The target is the PKD domain of collagenase ColQ1 from Bacillus cereus.

Target sequence: APTVNINGPYNGLVKEGIQFKSDGSKDEDGKIVSYLWDFGDGRTSTEVNPVHVYEREGSYKVALIVKDDKGKESKSETTVTV

Starting antibody Fv, numbered sequentially along each chain: VH: QVQLVQSGAEVKKPGASVKVSCKGSGYTFSNGDIHWVRQAPGQRLEWIGEIRVRVGFTKYNQKFKGRVTLTVDISASTAYMELSSLRSEDTAVYYCAREDPGGGSWAFDIWGQGTLVTVSS VL: DVVMTQSPLSLPVTPGEPASISCRSSQSLLHPGIPTPLNWYLQKPGQSPQLLIYGVSNRASGVPDRFSGSGSGTDFTLKISRVEAEDVGVYYCMQSLHEPYTFGQGTKVEIK

Co-folded model of the target and the binder:
């Protein structure tokens, strides 16, 4: 199964871009072929290192799901304070 | 009006499985995450687990891991909890609850009406 | 698991008088940058729980201002400034910071 690194926790300002990073995510016996970020505000991204803007201040639970070329998944969760 | 409506009461024998449904209405179902909580007679509320509707991400209370499966059908606006290998101590009212989609609350703002599951031989 | 301990477990009250319920957690609920997710629910007789207070002190929509919450760290309090007959039921505190999320034993408030 792949290794997932969500690199949290995060913080930032409402209505400004927050840089999320998946650095350190890897698959020792294959390759990561997809990333799925859930930002906890109803929006998602498939980018590897997305920039996301929150419209309302608060604390959100952010999840990252990665899948490798063999269909195996790994997932992690963190928080962002806006 | 925002609401969660659960399936009806179930009577089961030990070793069986039960699947409880939880249908949301009055809001965009994928915006709120669904938690499951149970209350055995005379006992405190007990968190079973959570499913993020948007992505199917699940978290389980370790006490139930291996026996509980949470799923969702977004097109039907319905979440499901399946509990297997039932024991008499699983007799309880099972609730679904929505985590408030607003940031920072992490609280359950809307609860279903509850589903009584009775496990008896 | 974080143990949530409520006191008292039974609270008979006279209408119009104040009521106070204590909730203690076995671990601190302080976490840098995160508002403390300590929440209060009321379960009226024959009903499912309903949210009263979230984030220690914020009243949920529709909750009268006679309900207030306070506290920090491990010690939290729910107060009802003047109890009304509709306030009877079992009150639960809950923490949603540490998995598994956990509830207190409940405090049964009833009219004497």
């Amino acid at each position: 199964a792949p290794t997932v690194n969500i690199n949290g926790p995060y913080n930032g300002l409402v209505k400004e871009g927050i840089q999320f990073k998946s650095d350190g995510s890897k698959d020792e016996d294959g390759k990561i072929v997809s990333y799925l970020w859930d930002f906890g505000d109803g929006r998602t991204s498939t980018e590897v290192n997305p920039v996301h803007v929150y419209e309302r201040e608060g604390s959100y639970k952010v999840a990252l799901i990665v899948k490798d070329d063999k269909g195996k998944e790994s997932k992690s969760e963190t928080t962002v304070t806006v | 009006q925002v609401q969660l409506v659960q399936s009806g009461a179930e009577v089961k024998k030990p070793g069986a499985s039960v699947k409880v449904s939880c249908k949301g209405s009055g809001y965009t179902f994928s915006n709120g995450d669904i938690h499951w909580v149970r209350q055995a007679p005379g006992q405190r509320l007990e968190w079973i687990g959570e499913i993020r509707v948007r992505v199917g991400f699940t978290k389980y209370n370790q006490k139930f891991k291996g026996r509980v499966t949470l799923t969702v059908d977004i097109s039907a606006s319905t979440a499901y909890m399946e509990l297997s290998s039932l024991r008499s101590e699983d007799t309880a009212v099972y609730y679904c609850a929505r985590e408030d989609p607003g940031g920072g609350s992490w609280a359950f703002d809307i609860w279903g009406q509850g589903t009584l599951v009775t496990v008896s031989s | 698991d974080v143990v949530m301990t409520q006191s008292p477990l039974s609270l008979p009250v006279t209408p119009g008088e104040p009521a106070s319920i204590s909730c203690r957690s076995s671990q601190s609920l302080l976490h840098p940058g995160i508002p403390t997710p300590l929440n209060w629910y009321l379960q009226k007789p024959g009903q499912s729980p309903q949210l009263l207070i979230y984030g220690v002190s914020n009243r949920a929509s529709g909750v009268p201002d006679r309900f207030s919450g306070s506290g920090s760290g491990t010690d939290f309090t729910l107060k009802i400034s003047r109890v009304e007959a509709e306030d009877v039921g079992v009150y639960y505190c809950m923490q949603s910071l540490h998995e598994p999320y956990t509830f207190g034993q409940g405090t049964k408030v009833e009219i004497k």

All structures and binding effects described here are computed predictions, not measurements.

## Candidate 1: VH V55I

VH V55, in CDR-H2, rests against target L36, D38 and I65. The replacement V55I is expected to help, and it becomes the running best.

Isoleucine keeps the same neighbors, while VH T58 gains hydrogen bonds to target K75 and VH K59 settles against target E77. The extra carbon probably fills this largely hydrophobic patch better.

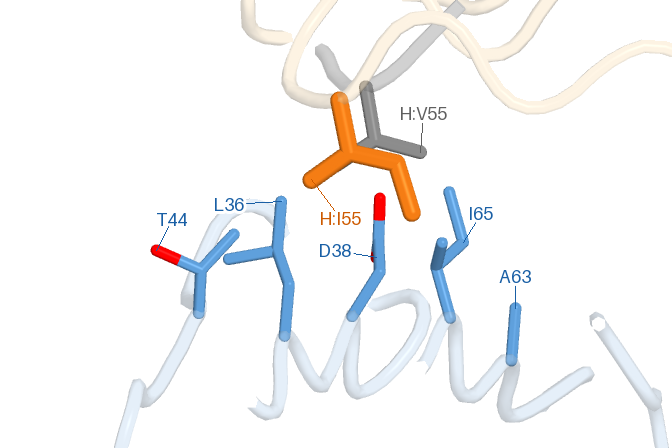
VH V55I near target L36, D38 and I65, with the old side chain gray, the new one orange and target residues blue. Dashes in these pictures mark polar contacts in a single prediction; the text follows the consensus of the predictions, so the two can differ.

## Candidate 2: VH R54A

VH R54, also in CDR-H2, forms a salt bridge with target D38 and lies against G42 and T44. Trimming it to alanine is predicted to be neutral, so the running best stands.

Alanine only grazes target D38 and T44, while VH R52 gains a hydrogen bond to the D38 backbone. The lost salt bridge may be worth little, or the new bond may compensate.

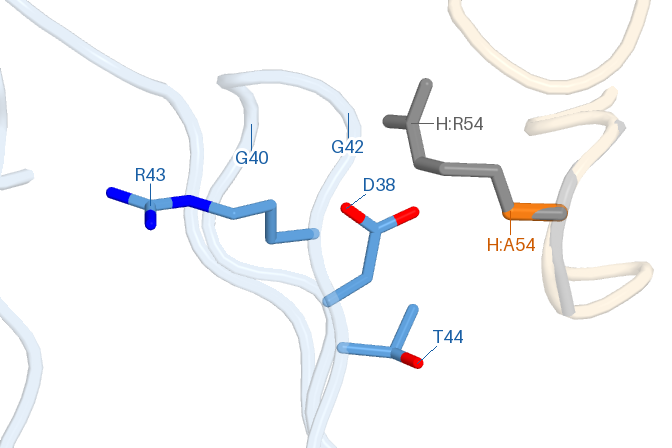
VH R54A beside target D38, G42 and T44.

## Candidate 3: VH R54Q

The same arginine, paired with target D38, now gives way to uncharged, polar glutamine. Computed binding is essentially unchanged, and the arginine stays.

Glutamine lies against target G42 and T44 and hydrogen-bonds to the G42 backbone. Again, a positive charge seems dispensable here.

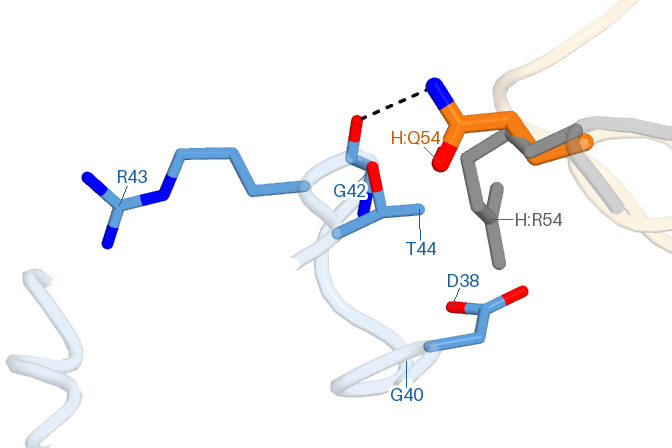
VH R54Q with target D38, G42 and T44.

## Candidate 4: VH R52L

VH R52, in CDR-H2, makes salt bridges with target D38 and E77, contacts K61 and A63, and hydrogen-bonds to the K61 backbone. With leucine there, the candidate ranks better and becomes the running best.

Leucine merely brushes target A63, I65 and K75, but the antibody shifts. VH E50 now forms a salt bridge with target K75, VH F57 reaches target E73, and VH W106 hydrogen-bonds to target E77. The benefit likely comes from this rearrangement: even a well-connected residue can stand in the way of a better overall fit.

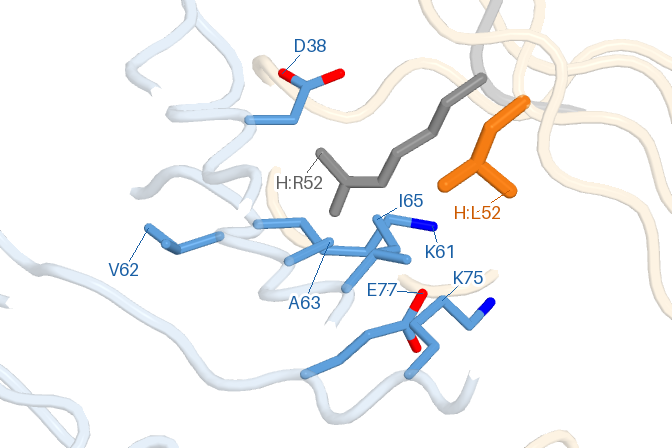
VH R52L among target D38, K61, A63, K75 and E77.

## Candidate 5: VH N31L and VL Y101L

VH N31, in CDR-H1, lightly touches target G42, and VL Y101, in CDR-L3, grazes target E77. When both become leucine, computed binding goes up slightly, and both enter the running best.

VH L31 skims target D41 and G42, VL L101 has no lasting contact, and VH W106 loses touch with target T79. These contacts do not explain the gain, and this candidate alone cannot credit either replacement.

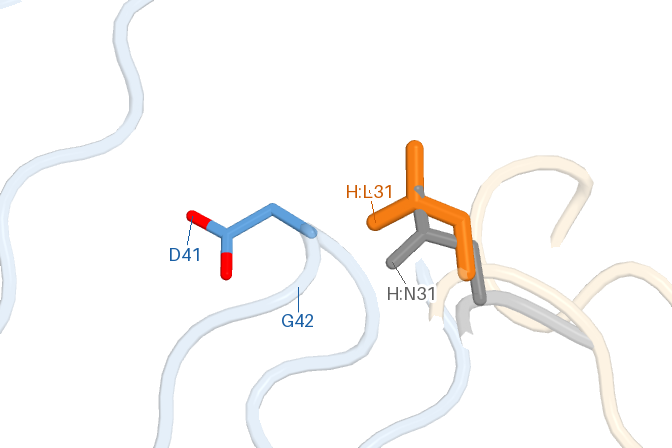
VH N31L next to target D41 and G42.

## Candidate 6: VH F57D and VH E99D

VH F57, in CDR-H2, lies across target I65, E73 and K75, while VH E99, in CDR-H3, forms a salt bridge with target K61. Changing both to aspartate is predicted to be strongly deleterious, and neither is kept.

The antibody can no longer be placed reliably on the target. Plausibly, VH D57 puts a negative charge near target E73 while giving up the ring's packing, and VH D99 is too short for its partner. Their effects cannot be separated.

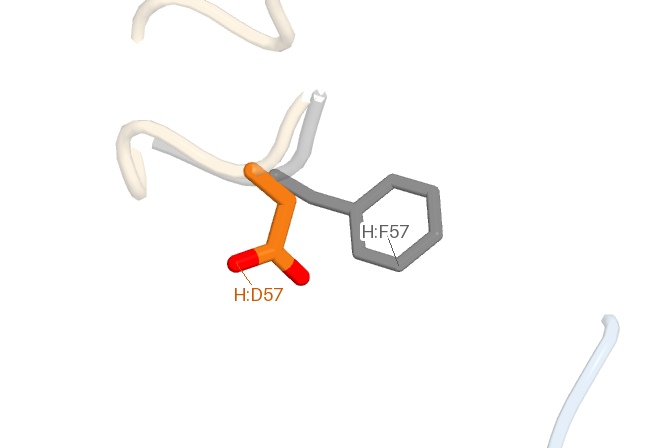
VH F57D, with the previous binder overlaid on the new pose.

## Candidate 7: VH W106Y

VH W106, in CDR-H3, covers target K61, E77 and T78 and hydrogen-bonds to E77. Tyrosine here is expected to hurt, so tryptophan remains.

Tyrosine still contacts target K61 and hydrogen-bonds to T79 and the T78 backbone, but loses E77. Its new bonds apparently cannot make up for the broader indole ring.

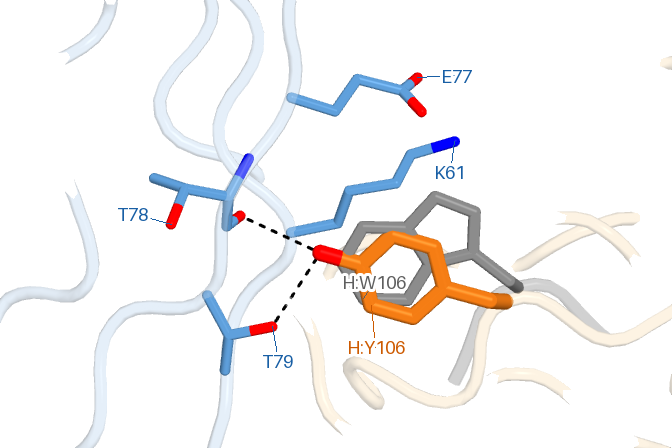
VH W106Y with target K61, E77, T78 and T79.

## Candidate 8: VL G33L

VL G33, in CDR-L1, uses its backbone to hydrogen-bond to target T78 and the T79 backbone. With leucine in its place, the candidate ranks far lower and is dropped.

No dependable binding geometry emerges. Such a close backbone approach may leave little room for a side chain, or may rely on glycine's flexibility.

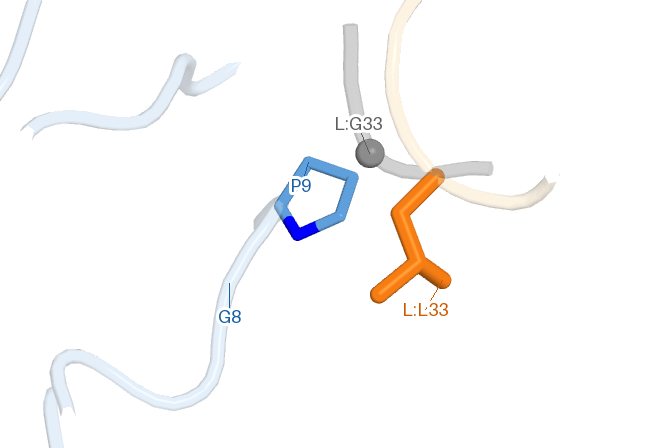
VL G33L near target G8 and P9, with the previous binder overlaid on the new pose.

## Candidate 9: VL L101Y

VL L101, which has no stable target contact, reverts to the original tyrosine. This is predicted to be slightly beneficial and gives a new running best.

Tyrosine brushes target K75 and E77, and VH W106 regains target T79, so the ring may support its surroundings. Only VH N31L now remains from candidate 5, suggesting that it supplied that small gain.

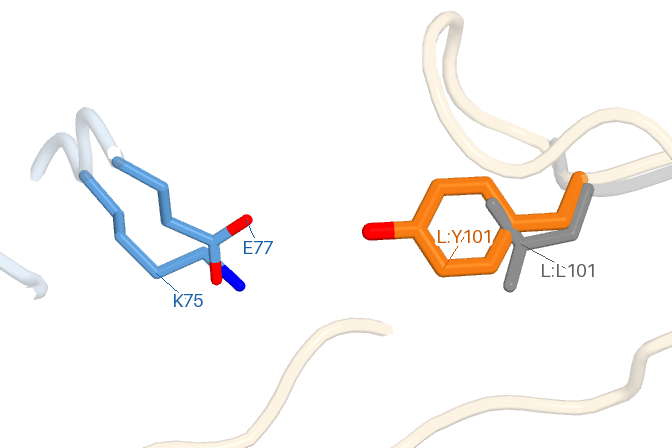
VL L101Y beside target K75 and E77.

## Candidate 10: VH R54L

VH R54 still forms its salt bridge with target D38 and touches G42. With leucine instead, the candidate ranks about level, leaving the running best unchanged.

Leucine rests on target G42 and T44. Elsewhere, VH D33 gains a salt bridge with target K61, while CDR-H3 loses contacts with target G40 and E77. These changes may cancel out.

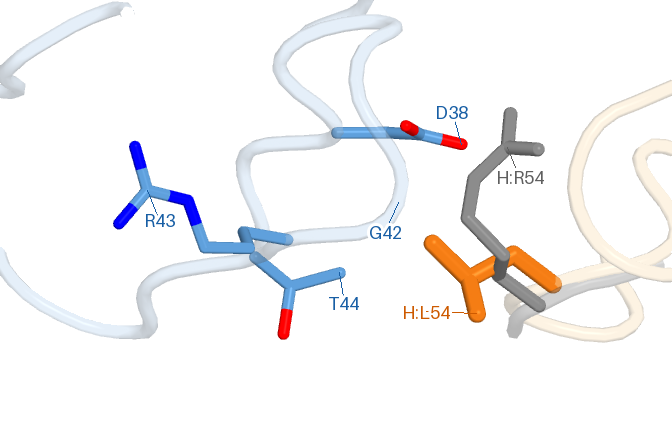
VH R54L near target D38, G42 and T44.

## Candidate 11: VH F57S and VH W106E

VH F57 contacts target I65, E73 and K75, and VH W106 spans target K61, T78 and T79 while hydrogen-bonding to E77. With serine and glutamate in their respective places, computed binding goes down sharply, and the pair is discarded.

The modelled complex is too uncertain to assign contacts. Losing both rings probably removes much of the packing, and glutamate may repel target E77, though neither replacement is tested alone.

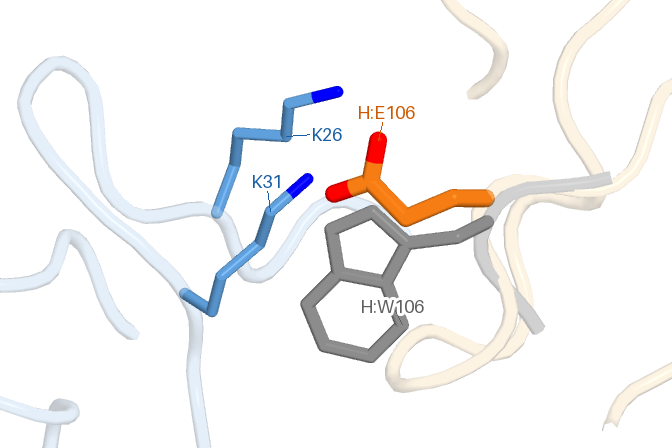
VH W106E with target K26 and K31, the previous binder overlaid on the new pose.

## Candidate 12: VH W106Y and VL G33E

VH W106 and VL G33 both engage target T78 and T79, one through its ring and the other through its backbone. Making them tyrosine and glutamate is predicted to be deleterious, and the running best holds.

VH Y106 contacts target K61 and hydrogen-bonds to E77. VL E33 bonds to target T78 and T79 and reaches G8 and P9, while VH G102 loses its backbone bond to target G40. Since VH W106Y already ranks worse alone, the glutamate's share is unclear.

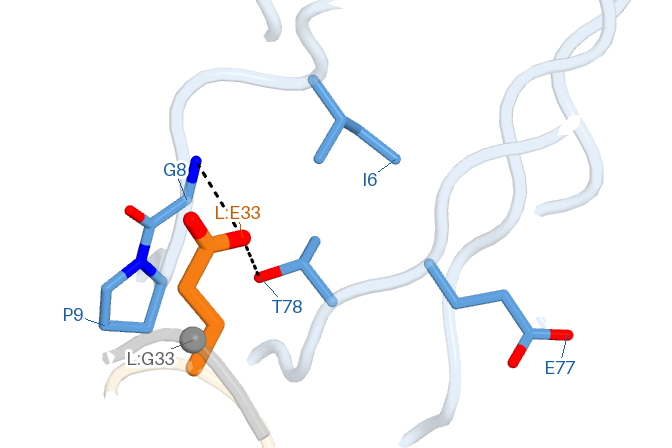
VL G33E among target G8, P9 and T78.

## Candidate 13: VL G33N

VL G33, with its backbone bonds to target T78 and T79, becomes asparagine. The candidate ranks worse, so glycine is retained.

Asparagine preserves both bonds and adds contact with target G8, but VH I55 loses target I65. Accommodating a side chain here may disturb the fit elsewhere.

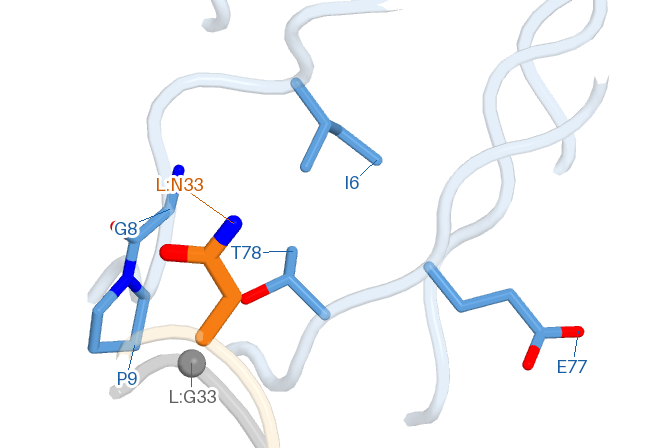
VL G33N beside target G8, P9 and T78.

## Candidate 14: VH D33Y

VH D33, in CDR-H1, sits near target D38, another negative charge. Exchanging it for tyrosine is expected to hurt, and the replacement is not carried forward.

Tyrosine contacts target K61 and hydrogen-bonds to E77. However, VH R54, G102 and W106 lose their bonds to target D38, G40 and E77, respectively. The bulky ring likely costs more than relieving the repulsion gains.

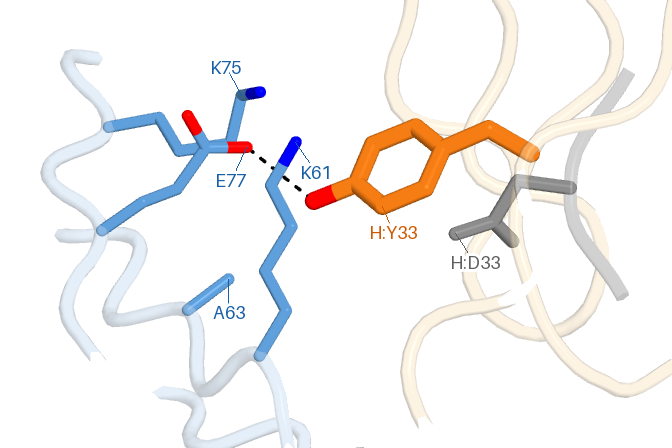
VH D33Y near target K61, A63 and E77.

## What the predictions favor

The overall best is candidate 9, which carries VH N31L, R52L and V55I with the original VL. It ranks far higher than the start, and its modelled interface is moderately confident.

Final design: VH: QVQLVQSGAEVKKPGASVKVSCKGSGYTFSLGDIHWVRQAPGQRLEWIGEILVRIGFTKYNQKFKGRVTLTVDISASTAYMELSSLRSEDTAVYYCAREDPGGGSWAFDIWGQGTLVTVSS VL: DVVMTQSPLSLPVTPGEPASISCRSSQSLLHPGIPTPLNWYLQKPGQSPQLLIYGVSNRASGVPDRFSGSGSGTDFTLKISRVEAEDVGVYYCMQSLHEPYTFGQGTKVEIK

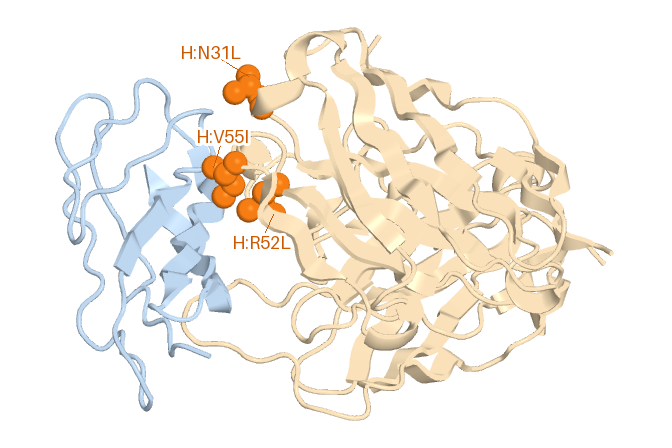
The final complex, with the target pale blue, the binder pale orange and VH N31L, R52L and V55I as orange spheres.

The predictions favor hydrophobic and aromatic side chains across the target's strands: VH I55 on target L36 and I65, VH F57 on target I65, E73 and K75, and VH W106 on target K61, T78 and T79. Acidic VH E50 and E99 complement target K75 and K61, while backbone hydrogen bonds anchor CDR-H3 and VL G33.

Leucine is preferred to arginine at VH 52, and there are slight preferences for leucine at VH 31 and tyrosine at VL 101. VH 54 tolerates small, polar or hydrophobic residues. The predictions argue against a side chain at VL 33, a bulky ring at VH 33, a smaller ring at VH 106, and combinations that trade the interface aromatics for small polar or acidic residues.